Scientist: The target is a DUF1871 domain-containing protein from Paenibacillus: MDKNLNEIKEIINEWNPIKIEPLLDDEYTVEVQLINDYLQKHEDITFSDLGEKINDIFDNKFKGYFIKTEESFYIAKKILKTK

The starting nanobody, numbered sequentially, is: QVQLVESGGGSVQAGGSLRLSCAASGVTLRDYITGWFRQAPGKQREFVAAILGLRDPAYYADSVKGRFTITRDNAKNTMYLQMDSLKPEDTAVYYCNALARRGSPDNPDYWGQGTQVTVSS

Computed backbone of the complex, before any changes:
């Protein structure tokens, strides 16, 4: 497993924005892959750009169960620190 | 074939109560993210309440906390919304929804047909 993928997964699972219980280890695998793919295409990304992308990914998947949030920007900062 | 069928809507005076039901077939609600949404005329559909896991943790929109209770009877494959202390602003068509976990964003969620709730002053 790519070290960056596993770190992103840990951050997203800890965040658990949908608040699923019990949370499965692979619950957000698709979303984590999309975040990682976006990071690989955008080498100089800001936390603002990544935060908006995280909001878009979760809004698209979880429909009205997810509301775009300022939390995604803090999550983006955490993800960018691990690079 | 998947069906979600809402029932229990109607008219009530402010301060009253209603209980909505959502009977499901073709899916096992316990395995889905499930919830209630509502749409007032001219407004976007908004979240009301959800059951987000196997052990039935419930989440509520701030506007309904303390007044509404979502439950699920897994044996009957039916979800409920108990609505107490109703206000005119609760007037809307109420929909139940089931969304698959860990799926592609292209996978559809399932919606019921809606049931009208009308709360008069």
């Amino acid at each position: 497993m790519d070290k960056n993928l596993n770190e992103i997964k840990e951050i997203i699972n800890e965040w658990n924005p949908i608040k699923i219980e019990p949370l499965l280890d692979d619950e957000y695998t698709v979303e984590v892959q999309l975040i990682n793919d976006y990071l690989q295409k955008h080498e100089d990304i800001t936390f603002s750009d990544l935060g908006e992308k995280i909001n878009d990914i979760f809004d698209n998947k979880f429909k009205g169960y997810f509301i775009k949030t300022e939390e995604s920007f803090y999550i983006a900062k955490k993800i960018l620190k691990t690079k | 074939q998947v069906q979600l069928v809402e029932s229990g809507g109607g008219s009530v005076q402010a301060g009253g109560s209603l209980r909505l039901s959502c009977a499901a077939s073709g899916v096992t609600l316990r395995d889905y993210i499930t919830g209630w949404f509502r749409q007032a005329p001219g407004k976007q559909r908004e979240f009301v309440a959800a059951i987000l896991g196997l052990r039935d943790p419930a989440y509520y929109a701030d506007s309904v906390k303390g007044r509404f209770t979502i439950t699920r009877d897994n044996a009957k494959n039916t979800m409920y919304l108990q609505m107490d202390s109703l206000k005119p602003e609760d007037t809307a068509v109420y929909y139940c929804n089931a969304l698959a976990r860990r799926g592609s964003p292209d996978n559809p969620d399932y919606w019921g047909q809606g049931t009208q709730v009308t709360v008069s002053s």

Colleague: All structures and outcomes here are computed rather than measured, with each effect judged from a predicted interface.

Scientist: The first round makes L52T, L54I and R55N in the binder's CDR2. L52 rests on target I18, L54 contacts target P22 and pairs backbones with E21, and R55 grazes that glutamate. Is binding preserved?

Colleague: Preserved and improved, in the prediction, so this becomes the template. T52 hydrogen-bonds to the target backbone at K19 and E21, while I54 and N55 keep their predecessors' contacts. A small polar residue probably suits this loop's exposed backbone, though no substitution is tested alone.

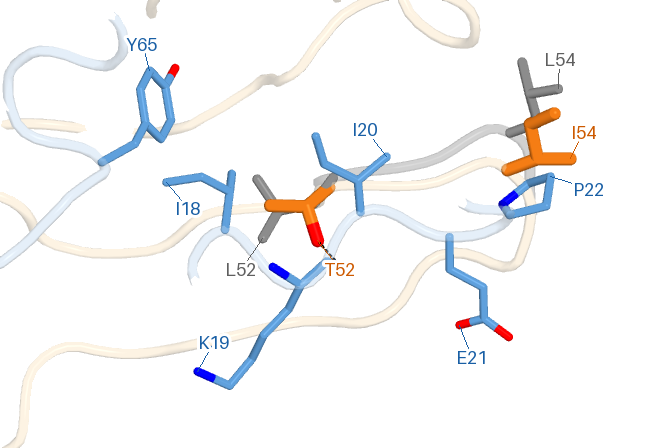
L52T and L54I beside target I18 to P22, with old side chains gray, new ones orange and target residues blue. Throughout, dashed lines are the polar contacts of just the one model drawn; the text goes by what most predictions agree on, which may be fewer bonds.

Scientist: Binder A50 sits against target Y65, G53 brushes target E21, and CDR3's N107 brushes target K61. Do A50E, G53M and N107H hurt binding?

Colleague: Yes, predicted binding falls sharply. M53 lies against target I20, E21 and P22, but binder T52 and I54 lose their backbone pairing with E21. Added bulk may displace CDR2, and E50 puts a charge against the target's Y65 ring.

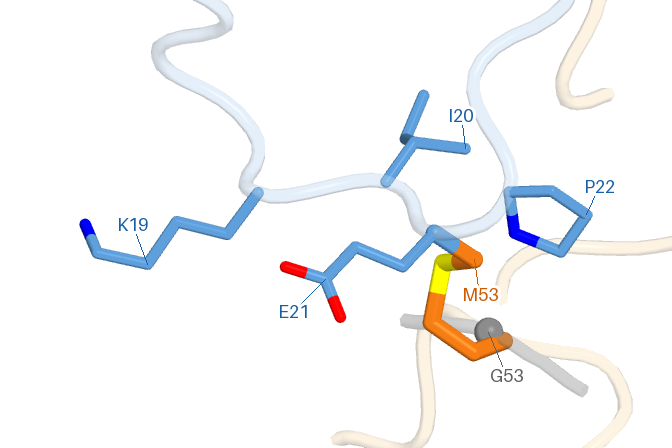
G53M near target I20, E21 and P22.

Scientist: T52 bonds to the target backbone. In CDR3, N97 hydrogen-bonds to target Y65, and L99 contacts target F62 and Y65. Do T52S, N97K and L99M strengthen the hold?

Colleague: No, modelled binding gets far weaker. No reliable pose emerges, so the new contacts are unknown. A long, charged lysine may fit poorly beside target Y65.

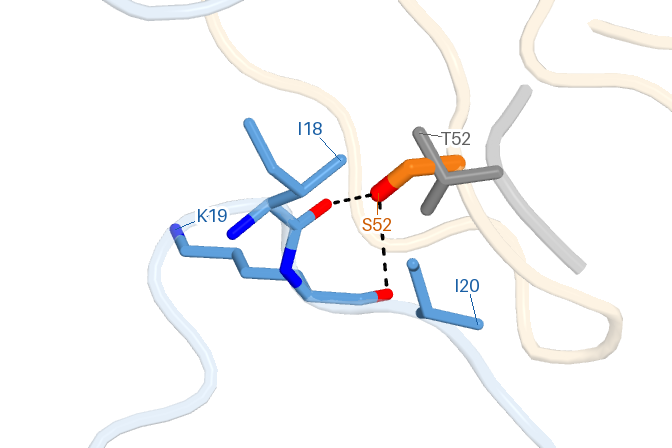
T52S near target I18, K19 and I20.

Scientist: Binder A50 and N97 both meet target Y65, while G53 skims target E21. A50W, G53Y and N97W would impair recognition. True?

Colleague: True, predicted recognition is severely impaired. The binder cannot be placed with confidence, but I suspect these large rings overcrowd spaces suited to small residues.

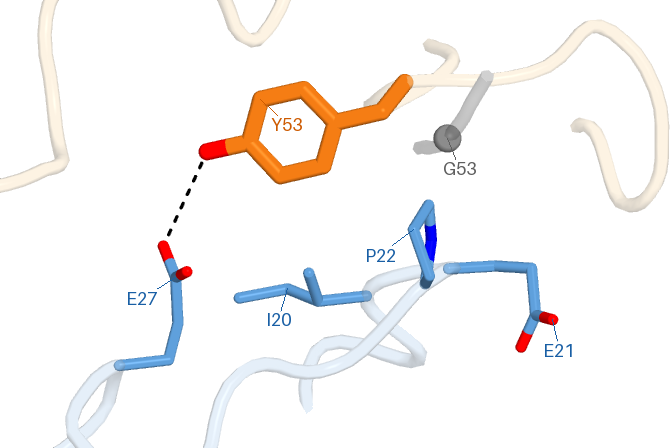
G53Y near target I20, E21, P22 and E27.

Scientist: Binder Y59 leans on target K19, and L99 on target F62 and Y65. R101 forms a salt bridge with target E27 and bonds to the backbone of P22. What is expected from Y59R, L99M and R101I?

Colleague: Probably much diminished binding. R59 shifts to the backbone of target Y65, and M99 keeps leucine's partners. I101 touches target I20 and E27 but cannot make either of arginine's polar interactions, which plausibly contributes.

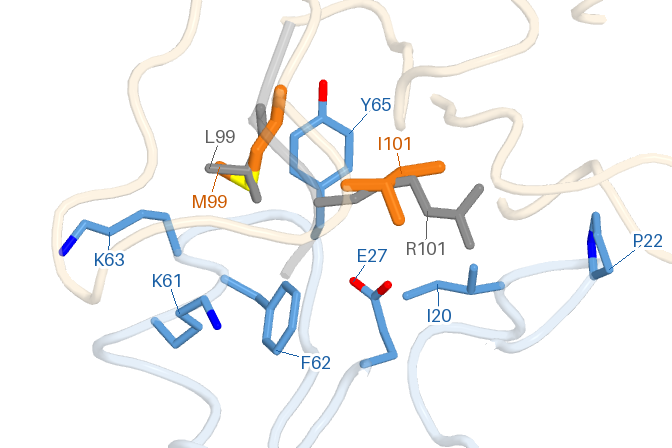
L99M and R101I near target I20, E27, F62 and Y65.

Scientist: How do D56E, R102G and P105Y compare with the template? Binder R102 rests on target E27, while D56 and P105 have no stable partner.

Colleague: The variant is predicted to outperform the template, and replaces it. Y105 reaches V30 on a target helix, G102 skims target E27 and K61, and E56 stays free. Binder R101 also gains target I20. A new hydrophobic contact and less bulk at 102 may help CDR3 settle.

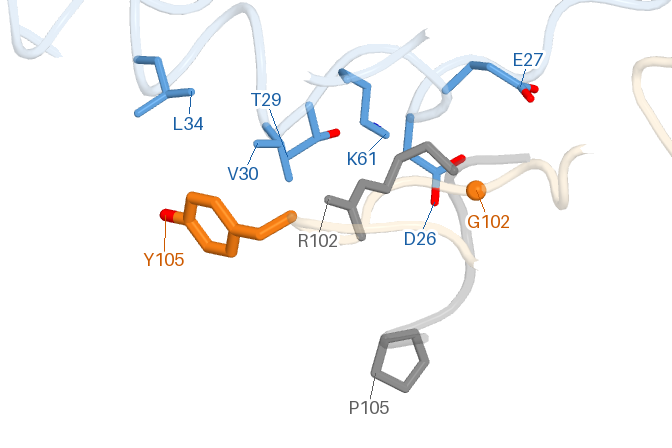
R102G and P105Y near target E27, V30 and K61.

Scientist: Binder Y59 contacts target K19, R101 holds target I20, P22 and E27, and S104 has a backbone hydrogen bond with target K61. Is binding preserved with Y59F, R101K and S104R?

Colleague: Yes, predicted binding is essentially preserved, and the template stays. F59 and R104 retain the earlier contacts, while K101 keeps only target I20. The salt bridge therefore seems dispensable in this combination, where position 101 remains positive.

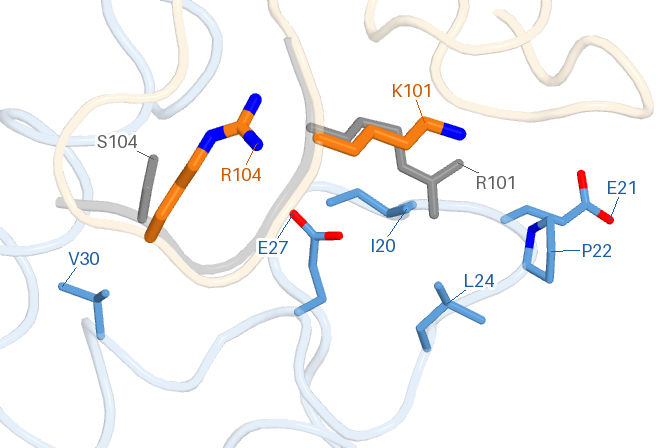
R101K and S104R near target I20, P22 and E27.

Scientist: Do T52I, Y59N and L99M hurt? T52 bonds to the target backbone at I18, K19 and E21, Y59 meets target K19, and L99 meets target F62 and Y65.

Colleague: Yes, they badly hurt modelled binding. I52 lies against target I18 and I20 without those hydrogen bonds, and N59 loses steady contact, although M99 adds target K63. Losing both threonine's hydroxyl and tyrosine's ring probably outweighs the extra packing.

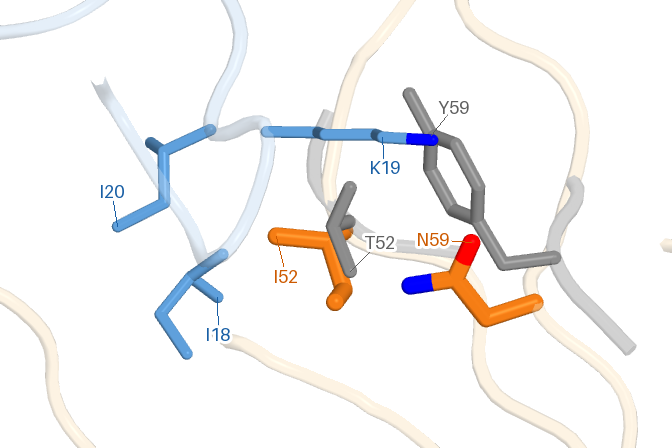
T52I and Y59N near target I18, K19 and I20.

Scientist: Binder G53 grazes target E21, while Y59 and Y105 cover target K19 and V30 respectively. Do G53R, Y59L and Y105K strengthen the grip?

Colleague: No, it is predicted to weaken greatly. R53 gains target K19 and E21, but L59 scarcely reaches target I18, and K105 only brushes target V30. The rings probably supply broad surfaces that their replacements lack.

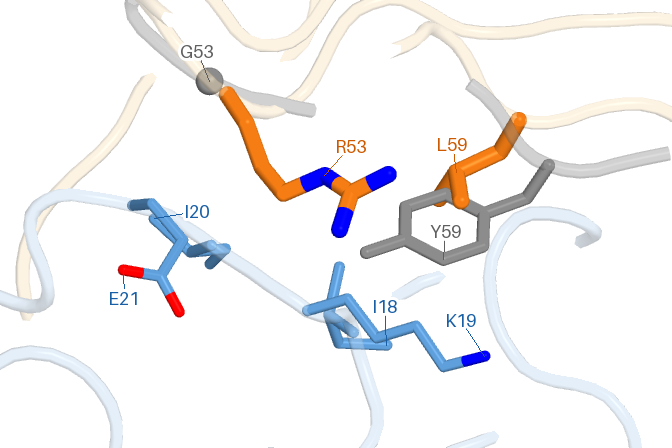
G53R and Y59L near target I18, K19 and E21.

Scientist: Binder P57 rests on target E21 and Y59 on target K19, and G102 skims target E27 and K61. P57E, Y59F and G102L would impair recognition. True?

Colleague: True, and heavily so in the prediction. E57 brings a negative charge close to target E21, L102 presses on target E27, and binder T52 loses its backbone pairing. F59 keeps its contact and is tolerated in an earlier round, so repulsion or crowding seems the likelier cause.

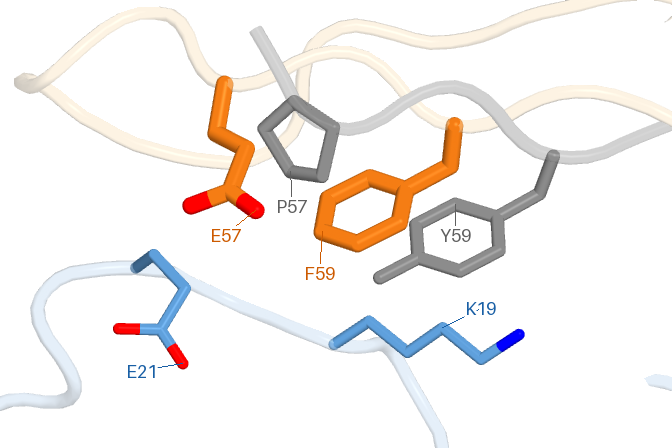
Y59F and P57E near target K19 and E21.

Scientist: CDR1's I33 contacts target I20, F62 and Y65, with L99 sharing both rings, and R101 holds target I20, P22 and E27. What should we expect from I33Y, L99W and R101Y?

Colleague: Probably a large loss of binding. There is no trustworthy pose to explain it, though bulky aromatics may not fit this closely packed region.

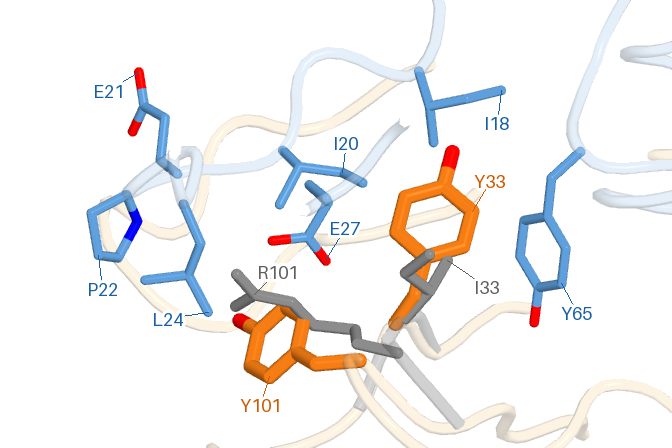
R101Y and I33Y laid onto the earlier design's pose, near target I20, E27 and Y65.

Scientist: Evaluate Y59R, Y105R and N107Y against the template. The old residues touch target K19, V30 and K61 respectively.

Colleague: The variant is expected to underperform it. Y107 hydrogen-bonds to target E31 and contacts K61 and F62, and R59 bonds to the backbone of target Y65. However, R105 hardly reaches target V30, and binder S104 loses its hydrogen bond. Those losses may outweigh the gains.

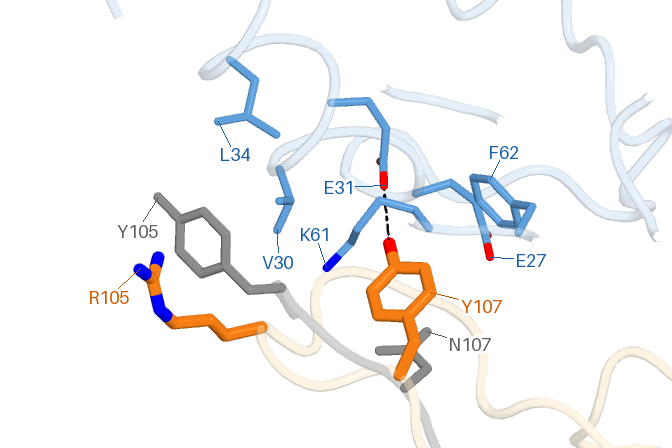
N107Y and Y105R near target V30, E31, K61 and F62.

Scientist: Binder I33 contacts target I20, F62 and Y65, T34 grazes that tyrosine, and Y59 meets target K19. Does binding survive I33S, T34G and Y59R?

Colleague: No, predicted binding is greatly reduced. S33 only skims target I20 and Y65, and R59 trades target K19 for the Y65 backbone. Serine probably leaves the hydrophobic patch underfilled, and glycine may loosen the binder's backbone.

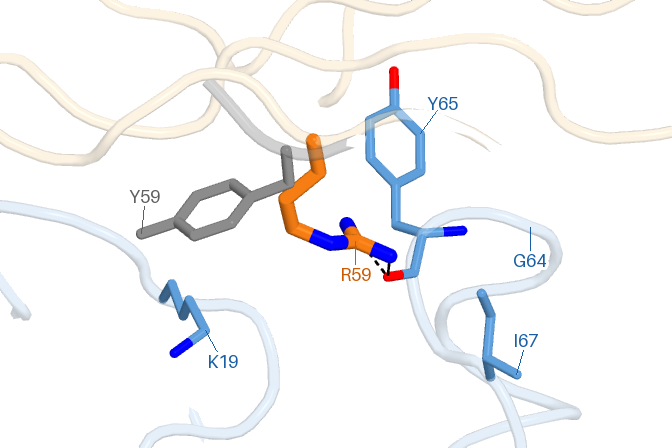
Y59R near target K19, G64, Y65 and I67.

Scientist: Binder D31 in CDR1 and A58 in CDR2 lack stable contacts, and CDR3's D109 brushes target K63. Do D31N, A58T and D109N hurt?

Colleague: No, they help predicted binding, and this becomes the template. N31 stays free, T58 grazes target K19, and N109 still brushes target K63. Elsewhere, binder I33 gains target I18 and a backbone hydrogen bond to Y65, which framework F47 now also touches. The substituted residues' own contacts don't explain the gain, so it may be indirect.

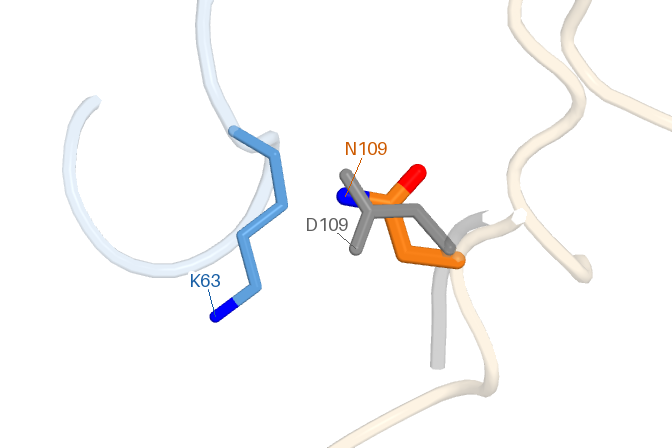
D109N near target K63.

Scientist: Binder N97 bonds to and lies against target Y65, L99 contacts target F62, K63 and Y65, and Y105 covers target V30. Do N97S, L99I and Y105D strengthen the hold?

Colleague: No, computed binding gets much weaker. S97 keeps the hydrogen bonds but loses the packing, I99 retains only target Y65, and D105 sets a charge against the target's nonpolar V30. Shape seems to matter here, since even leucine's isomer covers less of the target in this variant.

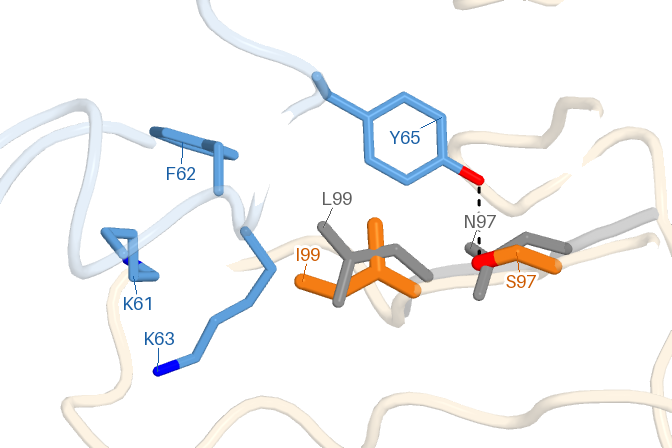
L99I and N97S near target F62, K63 and Y65.

Scientist: Binder I33 spans target I18, I20, F62 and Y65, G53 skims target E21, and R101 holds target I20, P22 and E27. I33M, G53P and R101G would impair recognition. True?

Colleague: True, predicted recognition suffers greatly, and no dependable pose remains. Glycine removes arginine's reach and charge, and proline may distort CDR2, but the effects cannot be separated.

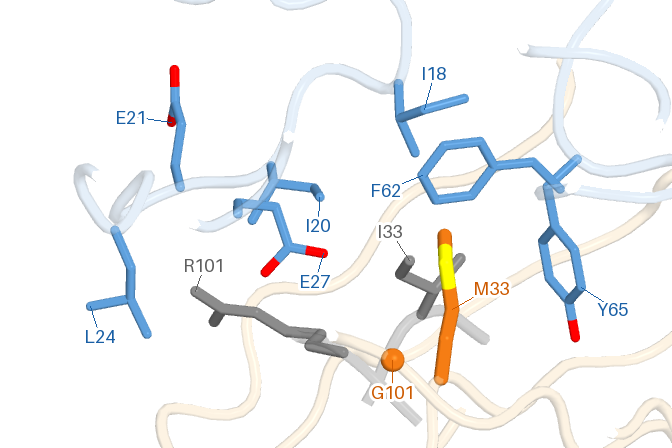
I33M and R101G near target I18, I20, E27, F62 and Y65.

Scientist: Which design is best overall?

Colleague: The one carrying D31N, L52T, L54I, R55N, D56E, A58T, R102G, P105Y and D109N. It has a confidently modelled interface and is predicted to bind far better than the start: QVQLVESGGGSVQAGGSLRLSCAASGVTLRNYITGWFRQAPGKQREFVAAITGINEPTYYADSVKGRFTITRDNAKNTMYLQMDSLKPEDTAVYYCNALARGGSYDNPNYWGQGTQVTVSS

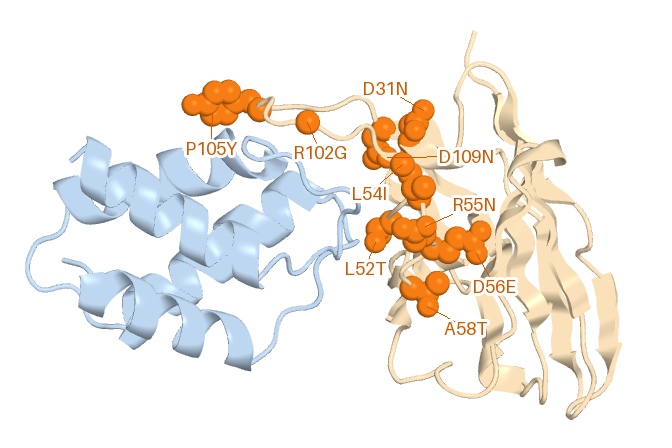
The final complex, with the target pale blue, the binder pale orange and side chains that differ from the start as orange spheres.

Scientist: What does this target want from a binder?

Colleague: The predictions favor a snug enclosure for target Y65, built from the binder's aliphatic I33 and L99, small G35 and A50, aromatic F37 and F47, and hydrogen-bonding N97. Along the target's I18 to P22 loop, they favor hydrogen bonds from binder T52, N55 and the I54 backbone, with glycine at 53, proline at 57 and an aromatic ring at 59. In CDR3, they favor a long positive residue at 101 near target I20 and E27, glycine at 102, and tyrosine at 105 over target V30. Binder S104 and D106 add polar links to target K61 and K63.

Because the substitutions come in groups, single-position lessons remain inferences. Still, the predictions argue against crowding or underfilling the space around target Y65, placing an acid beside target E21, putting charges against target V30, and giving up CDR2's backbone hydrogen bonds for extra packing.